# A nanobody against a stress-response A/B barrel protein

The starting design is a 124-residue nanobody (VHH) that sits across a helical stretch and a neighbouring strand of its target, a stress-response A/B barrel domain-containing protein from flowering plants (Mesangiospermae). Every structure and binding effect here comes from a prediction model, and none is measured.

Target sequence: MEEGEVKHIVLAKFKESVSEEEIQESIKQYANLVNLVPSMKAFSWGKDLSKENMQQGFTHVFESTFESTQGVAEYVSHPSHVEYATLLLSQLDNVIVVDYKPTPVRL

Starting nanobody: QVQLVESGGGLVQPGGSLRLSCVASGFTSPSDYPTLMGWFRQAPGKEREGLSLIVVATGTATSYSDSVKGRFTISRDNAKNTVYLQMNSLKPEDTAVYYCVAIIRINRIDYLYWGQGTQVTVSS

Folding the sequences together gives this model.
């Protein structure tokens, strides 16, 4: 078995000047990386719904799935990803990226 | 504090050249490092324009924006945590504040950093 699933989590704070329509177009381009980058297996996203005021200004969460840390490394250096990163970085005030392997919890 | 410091801007004649440098510094742990670096610019009254990014580990660079393709070259020196922008055949339209950008891994989490910018003015 390869080393197991890796989740690539991006927390984003879009600039106030970026319209909702521009954000949705950017998300479509982000999602399309699943078609362009072989190691990227899945993508989903959502807006923050928390009520605790602990989100530090981040408004959007993007989740991508890879089969291994090697897959993440191939994604990070892939030309299609780096081209998209140029757009995304132009739209953001802030970003945090975390990679992790889900650990099943037996209760 | 981790920061990005640009240098190499200034006034230059049309057709001239400049080389911008950006140093990532202020690391508190030897295990912290930049993963992605690159250059944006913003001309007066314009949106910030991405020029090129480079993956620090591999040296893979984006294509360049059409406005600078063939004239600008990004490169890196990992020993110095530095990215460069070689700008040739400069035009008045290249007048802008040039910003360094980086994704920097600190304690296994990646963060976005921007430099304060360096002014490039292309004028006779």
């Amino acid at each position: 078995m390869e080393e197991g699933e890796v989740k690539h989590i991006v927390l984003a704070k879009f600039k106030e000047s970026v319209s909702e329509e521009e954000i949705q177009e950017s998300i479509k381009q982000y999602a399309n990386l699943v078609n362009l980058v072989p190691s990227m297996k899945a993508f989903s996203w959502g807006k923050d719904l928390s009520k605790e005021n602990m989100q530090q200004g981040f408004t959007h969460v993007f989740e991508s799935t890879f089969e291994s840390t090697q897959g993440v490394a191939e994604y990070v250096s892939h030309p299609s990803h780096v081209e998209y990163a140029t757009l995304l970085l132009s739209q953001l005030d802030n970003v945090i990226v975390v990679d992790y392997k889900p650990t099943p919890v037996r209760l | 504090q981790v920061q990005l410091v640009e240098s190499g801007g200034g006034l230059v004649q049309p057709g001239g050249s400049l080389r911008l440098s950006c140093v990532a510094s202020g690391f508190t742990s030897p295990s912290d490092y930049p993963t992605l670096m690159g250059w944006f610019r913003q001309a007066p009254g314009k949106e910030r324009e991405g020029l090129s990014l480079i993956v620090v580990a591999t040296g893979t660079a984006t294509s360049y924006s059409d406005s600078v393709k063939g004239r600008f070259t990004i490169s890196r020196d990992n020993a110095k945590n530095t990215v460069y922008l070689q700008m040739n055949s400069l035009k008045p339209e290249d007048t802008a504040v040039y910003y360094c950008v980086a994704i920097i891994r600190i304690n296994r989490i990646d963060y976005l950093y921007w430099g304060q910018g360096t002014q490039v003015t292309v004028s006779s």

Numbering is sequential along each chain and follows no antibody scheme. On the helical side, the binder's CDR2 rests Leu53 against target Ala85 and Thr86, Val55 against Ser77 and Val82, and Thr62 against Val82 and Glu83. From the binder's framework, Ser63 hydrogen-bonds to target Glu83, Phe40 covers target Leu89 and Ser90, and Arg48 lies near the like charge of target Lys15.

CDR3 runs alongside the strand, where binder Asp110 makes a backbone-to-backbone hydrogen bond with target Val97. Around it, binder Ile109 meets target Val98, Tyr111 meets target Ile96, and Leu112 lies against target Leu89, Asn94 and Val95.

## CDR1 and CDR2 at the helical face

The first mutant changes binder threonine 35, a CDR1 residue with no lasting target contact, to valine. Computationally, it binds more favorably than the starting design and becomes the best design so far. Val35 just grazes target Val76. Replacing a hydroxyl with a methyl group may suit that nonpolar neighbour, though the contact is slight.

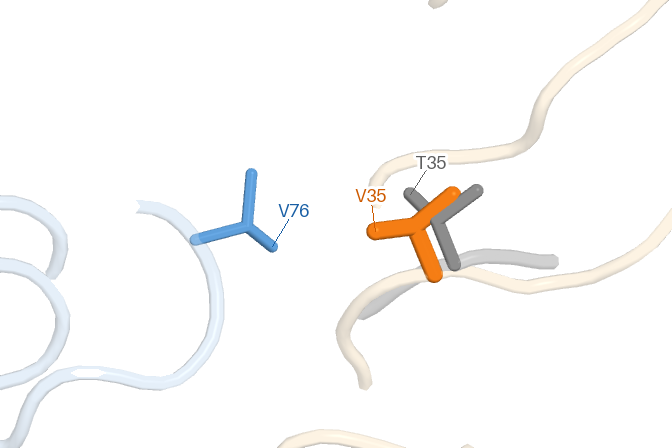
Threonine 35 to valine, with the old side chain in gray, the new one in orange and target Val76 in blue. Dashes in these pictures mark polar contacts in a single prediction; a bond that most other predictions lack is treated as absent in the text.

With Val35 carried forward, the next mutation is leucine 53 to asparagine, where the binder rests on target Ala85 and Thr86. It appears highly detrimental to predicted binding, and leucine stays. The model cannot place this mutant with confidence. A shorter, polar amide is probably a poor cover for the methyl groups of those target residues.

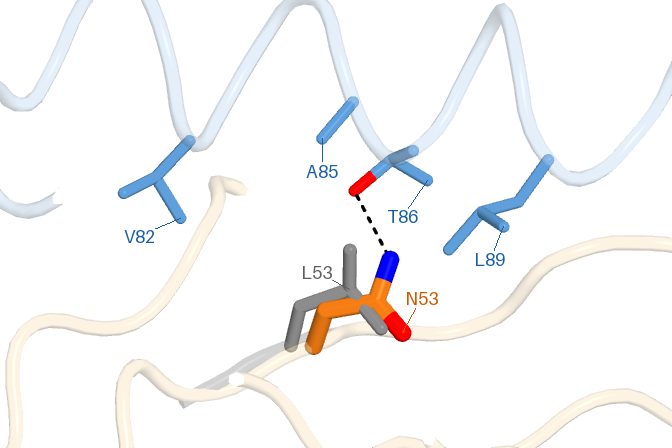
Leucine 53 to asparagine, with target Val82, Ala85, Thr86 and Leu89.

Binder Val55 lies against target Ser77 and Val82. Valine 55 to glutamine — predicted call: far worse, so valine stays. No reliable binding arrangement emerges, leaving no new contacts to read. The site may need a compact side chain, whereas glutamine is longer, more flexible and polar.

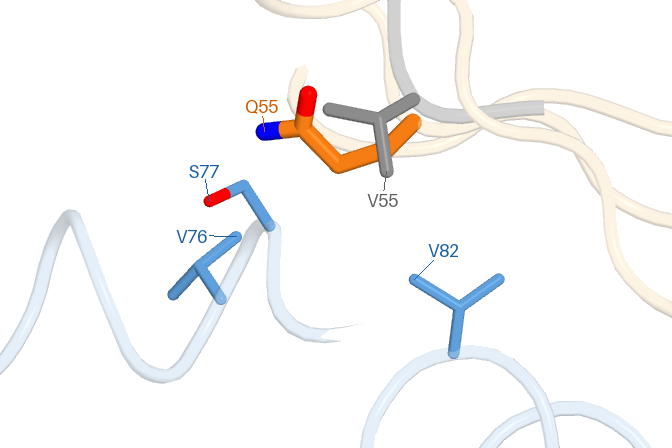
Valine 55 to glutamine, with target Val76, Ser77 and Val82.

## The strand edge and the CDR2 loop

In CDR3, isoleucine 109 to tyrosine replaces the binder residue that meets target Val98. Our model suggests that this greatly hinders recognition of the target, and it is dropped. Tyr109 reaches both Ile96 and Val98 of the target, and binder Arg105 gains a salt bridge to target Asp99, so the contacts do not explain the loss. Isoleucine's branched shape may better support the extended backbone needed beside a strand.

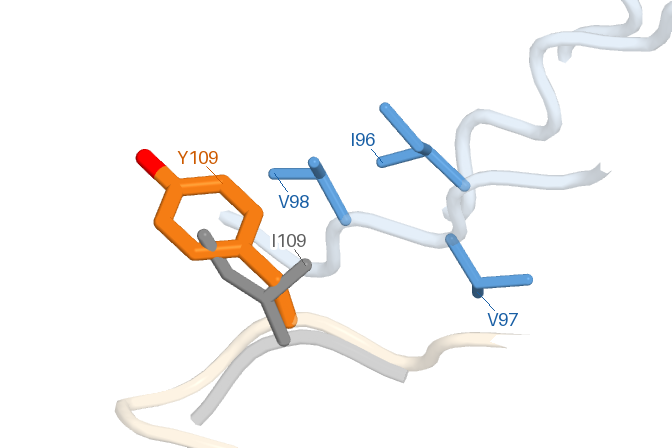
Isoleucine 109 to tyrosine, with target Ile96, Val97 and Val98.

Valine 56 to threonine alters a CDR2 residue that has no persistent contact with the target. In the computation, this mutant binds far more favorably than the best design so far and takes its place. Thr56 also stays off the target, but the nearby contacts shift. Binder Ala61 settles against target Pro79, while binder Ser63 meets target Val82 and hydrogen-bonds to Thr86. Binder Thr62 leaves target Val82 and Glu83, and the backbone hydrogen bond from Ser63 to Glu83 goes. Threonine keeps valine's shape while adding a hydroxyl, so the benefit is probably indirect, arising from how the loop sits on the helix.

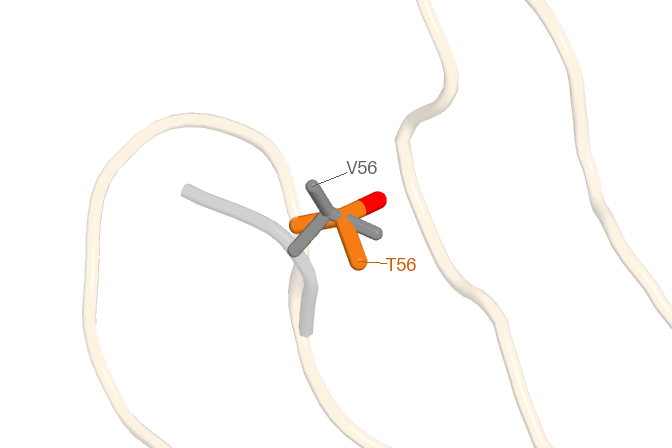
Valine 56 to threonine, with no target residue near enough to be drawn.

On the design carrying Val35 and Thr56, leucine 53 to glutamate puts a charge where the binder covers target Ala85 and Thr86. The mutation appears very damaging to modelled binding and is not kept. The binder's placement becomes uncertain, as it does with asparagine. Both results point to a need for nonpolar cover here, since burying either an amide or a carboxylate costs its interactions with water.

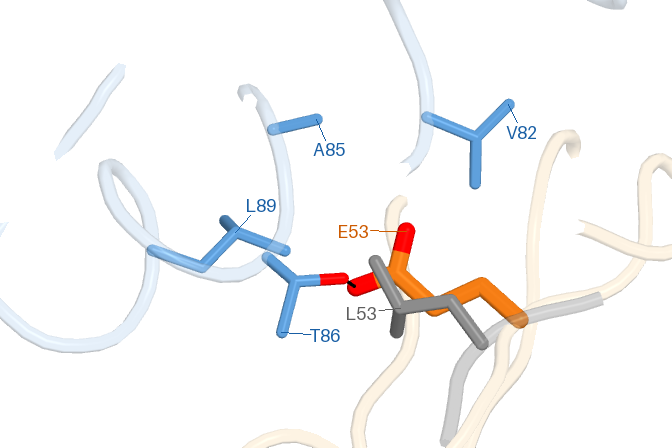
Leucine 53 to glutamate, with target Val82, Ala85, Thr86 and Leu89.

Binder Tyr111 leans on target Ile96. Tyrosine 111 to tryptophan — predicted call: worse, and tyrosine is retained. Trp111 still contacts Ile96. Elsewhere, binder Ala61 gains target Val82 and binder Arg105 forms a salt bridge with target Asp99, while binder Phe40 loses target Thr86. The larger ring finds no additional partner and may simply fit less comfortably along the strand.

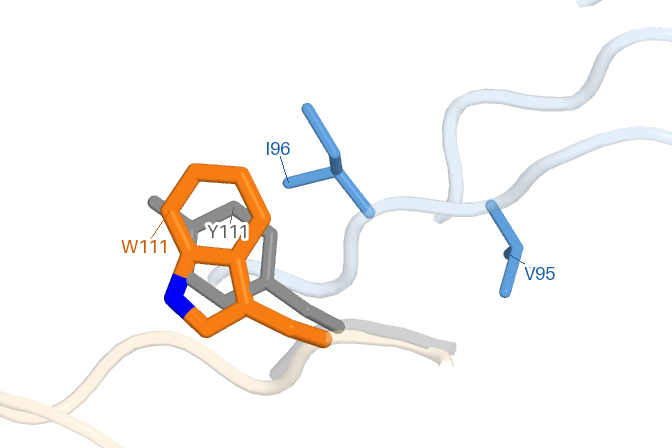
Tyrosine 111 to tryptophan, with target Val95 and Ile96.

Valine 55 to tyrosine places an aromatic ring at a binder position that now rests on target Ser77. The model suggests that this severely impairs recognition, so valine remains. It finds no dependable arrangement for the complex. Tyrosine and glutamine are both longer than valine and have polar ends, which is consistent with a site that prefers a small nonpolar group.

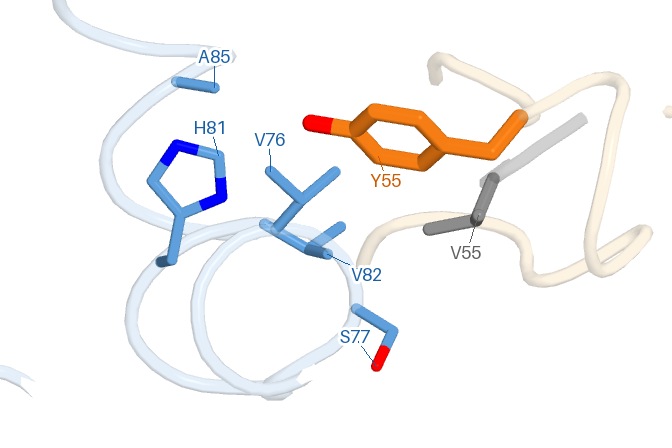
Valine 55 to tyrosine, with target Val76, Ser77, His81, Val82 and Ala85.

## Around target Pro79 and His81

Leucine 36 to threonine changes a CDR1 residue that lightly brushes target His81, Val82 and Ala85. Computationally, the mutant binds much less favorably than the best design so far and is set aside. Thr36 holds no steady contact. Binder Leu53, Val55 and Thr58 pick up target Leu89, Val76 and Ser77, respectively, while binder Phe40, Ala61 and Ser63 lose target Thr86, Pro79 and Val82. Leucine's reach probably helps seat the binder on the helix, even though its own contacts are light.

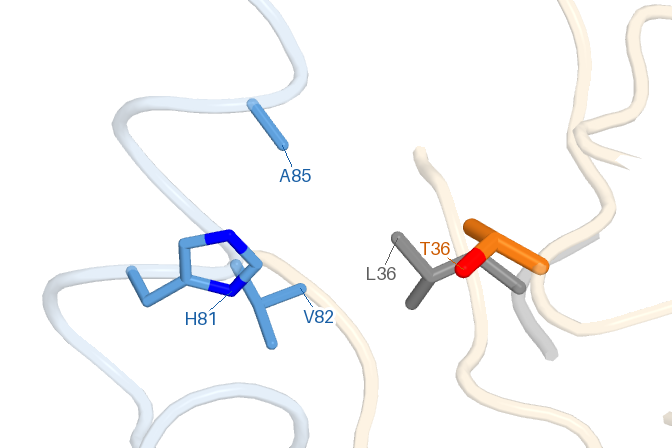
Leucine 36 to threonine, with target His81, Val82 and Ala85.

Alanine 61 to isoleucine enlarges the binder side chain that sits against target Pro79. This appears detrimental to predicted binding, and alanine stays. Ile61 has no stable partner on the target. Binder Ser63 loses its contact with target Val82 and its hydrogen bond to Thr86, and binder Phe40 leaves target Leu89. In exchange, binder Val55 reaches target Val82, binder Thr58 meets target Ser77, and binder Thr60 hydrogen-bonds to that serine's backbone. The added bulk seems to push the loop into a less favorable position.

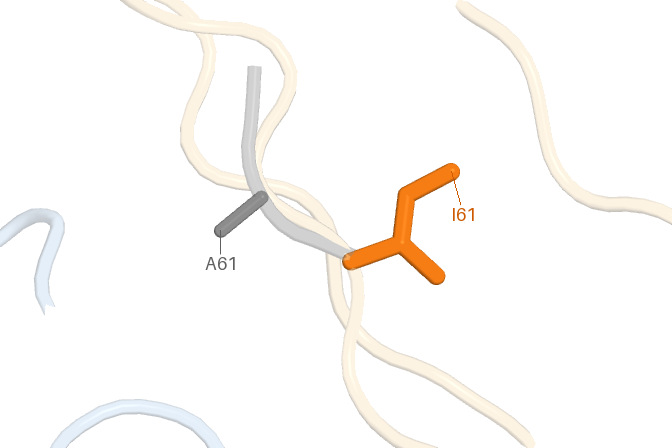
Alanine 61 to isoleucine, with the old binder laid onto the new pose and no target residue close enough to be drawn.

## CDR3 and the rim of CDR2

Binder Asp110 lies against target Val97 and pairs with it through the backbone. Aspartate 110 to asparagine — predicted call: far worse, so aspartate is kept. Both interactions with Val97 survive, while binder Ala61 gains target Val82 and binder Phe40 loses target Thr86. These small shifts do not account for so large a drop. The negative charge may help organize CDR3, but the contacts cannot confirm that.

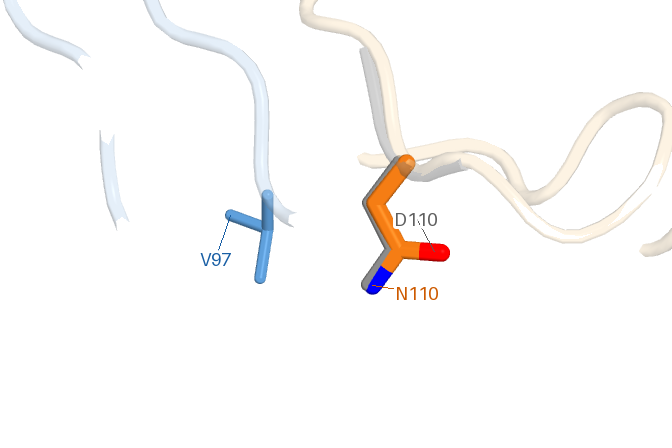
Aspartate 110 to asparagine, with target Val97.

Threonine 58 to aspartate adds a charge at a CDR2 position that only skims target Ser77. Our model suggests that recognition is essentially unaffected, and the mutation is not carried forward. Asp58 brushes target Ala73 and Ser77, and binder Ala61 moves from target Pro79 to Ser77. The position is probably exposed enough for a carboxylate to remain hydrated.

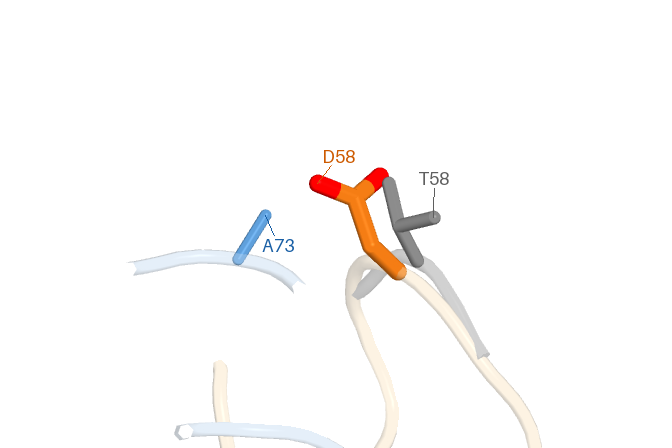
Threonine 58 to aspartate, with target Ala73.

Isoleucine 109 to proline changes the binder's partner for target Val98. This mutant is computed to bind far less favorably than the best design so far, and isoleucine stays. Pro109 contacts target Ile96 and Val98. On the helix, binder Leu53 gains target Leu89 and binder Thr62 returns to target Val82 and Glu83, while binder Ala61 loses target Pro79 and binder Ser63 loses target Val82 and Thr86. Proline restricts the backbone and may shift the whole binder. As with tyrosine, reaching Ile96 does not seem to make up for losing isoleucine's shape.

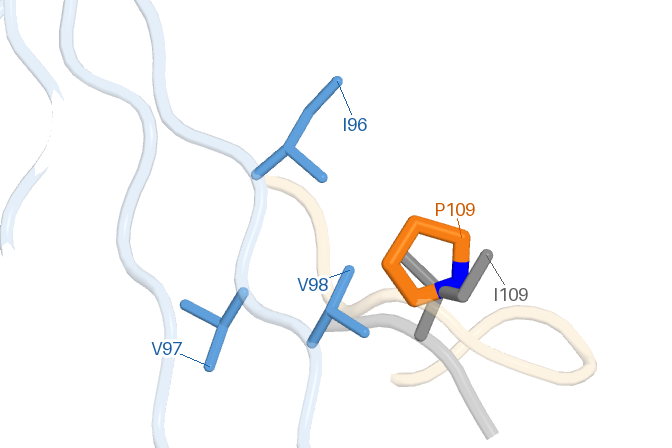
Isoleucine 109 to proline, with target Ile96, Val97 and Val98.

Tyrosine 111 to asparagine puts a small amide where the binder meets target Ile96. It appears unfavorable for modelled binding and is dropped. Asn111 makes only glancing contact with target Val95 and Ile96. Binder Arg105 gains the salt bridge to target Asp99, and binder Phe40 loses target Thr86. Taken with tryptophan, this suggests that tyrosine is about the size needed to cover Ile96.

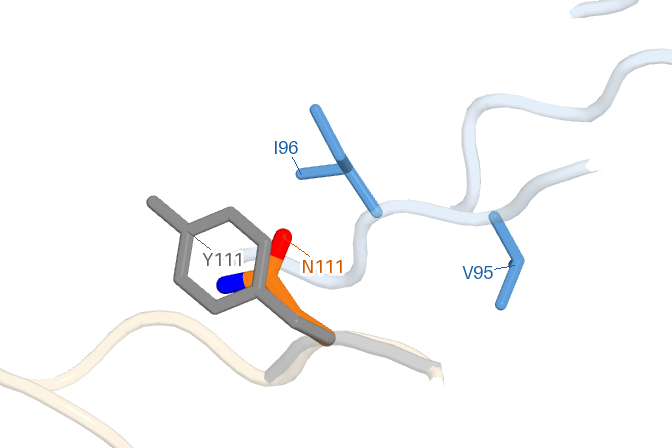
Tyrosine 111 to asparagine, with target Val95 and Ile96.

Binder Thr58 sits just within reach of target Ser77. Threonine 58 to valine — predicted call: no real difference, so threonine stays. Val58 keeps the faint contact, while binder Ala61 gains target Val82 and binder Phe40 loses target Thr86. With both a charged and a nonpolar replacement tolerated, this side chain probably contributes little. The result also cautions against blaming other mutants' losses on the Phe40 contact with Thr86 alone.

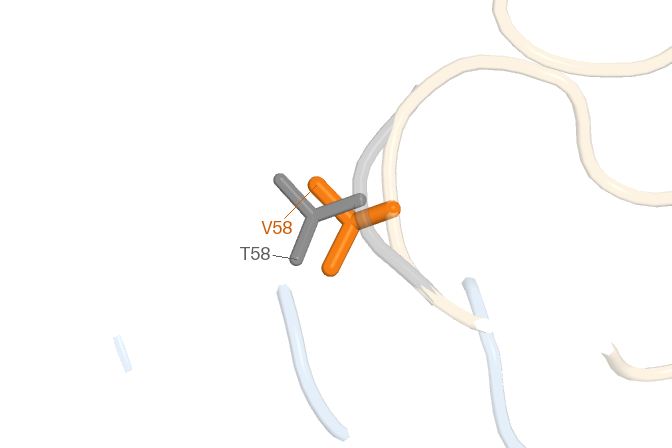
Threonine 58 to valine, with no target residue near enough to be shown.

Arginine 105 to tyrosine replaces a CDR3 residue in marginal contact with target Asp99. The model suggests that this strongly hinders recognition, and arginine is retained. Tyr105 has no consistent target contact; binder Ala61 again gains target Val82 and binder Phe40 loses target Thr86. A likely cause is the lost positive charge near Asp99, since attraction can act without a fixed salt bridge.

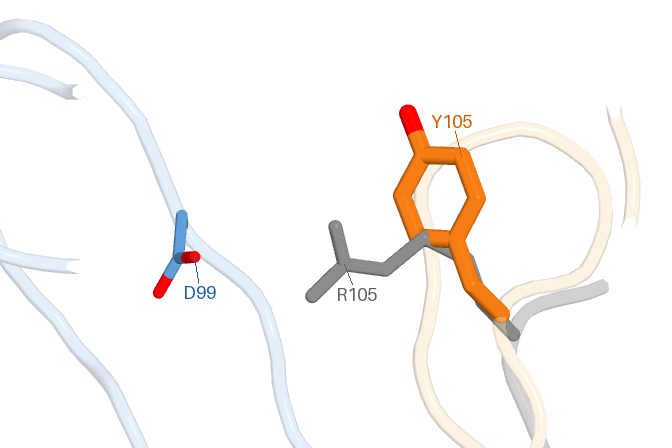
Arginine 105 to tyrosine, with target Asp99.

## The whole interface

The best design overall carries threonine 35 to valine and valine 56 to threonine. It is predicted to bind far better than the start, and its interface is modelled with confidence.

Final nanobody: QVQLVESGGGLVQPGGSLRLSCVASGFTSPSDYPVLMGWFRQAPGKEREGLSLIVTATGTATSYSDSVKGRFTISRDNAKNTVYLQMNSLKPEDTAVYYCVAIIRINRIDYLYWGQGTQVTVSS

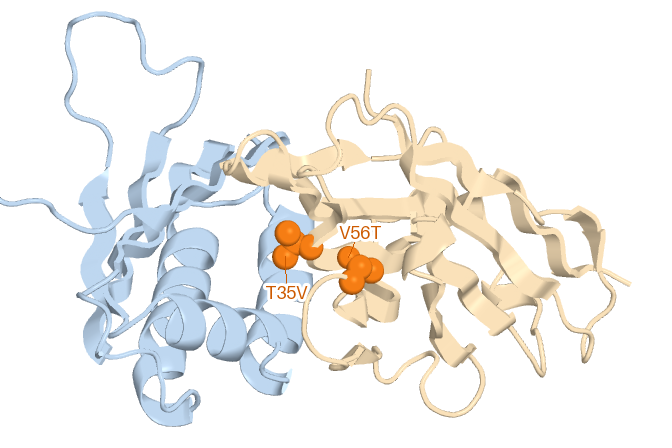
The final complex, with the target in pale blue, the binder in pale orange and the changed side chains, Val35 and Thr56, as orange spheres.

On the target's helical face, the predictions favor nonpolar side chains of closely matched size. Binder Phe40 covers target Thr86, Leu89 and Ser90, with binder Ile103 also on Leu89, and binder Leu53 covers target Ala85 and Thr86. The binder's compact Val55 and Ala61 fit target Ser77 and Pro79, and its Ser63 supplies a hydrogen bond to target Thr86. Binder Val35, Leu36 and Thr56 are favored despite having little or no direct contact.

Along the strand, the predictions favor backbone pairing between binder position 110 and target Val97, with aspartate preferred over asparagine. The binder's flanking positions do best with a branched isoleucine at 109, a single tyrosine ring at 111 and a positive arginine at 105 near target Asp99, while its Leu112 covers target Asn94 and Val95.

Binder position 58 tolerates either replacement tried. The predictions argue against polar residues at binder position 53, longer side chains at 55 or 61, a short polar one at 36, tyrosine or proline at 109, a size change at 111, and removing the charge at 105 or 110, even when such a mutation adds contacts elsewhere.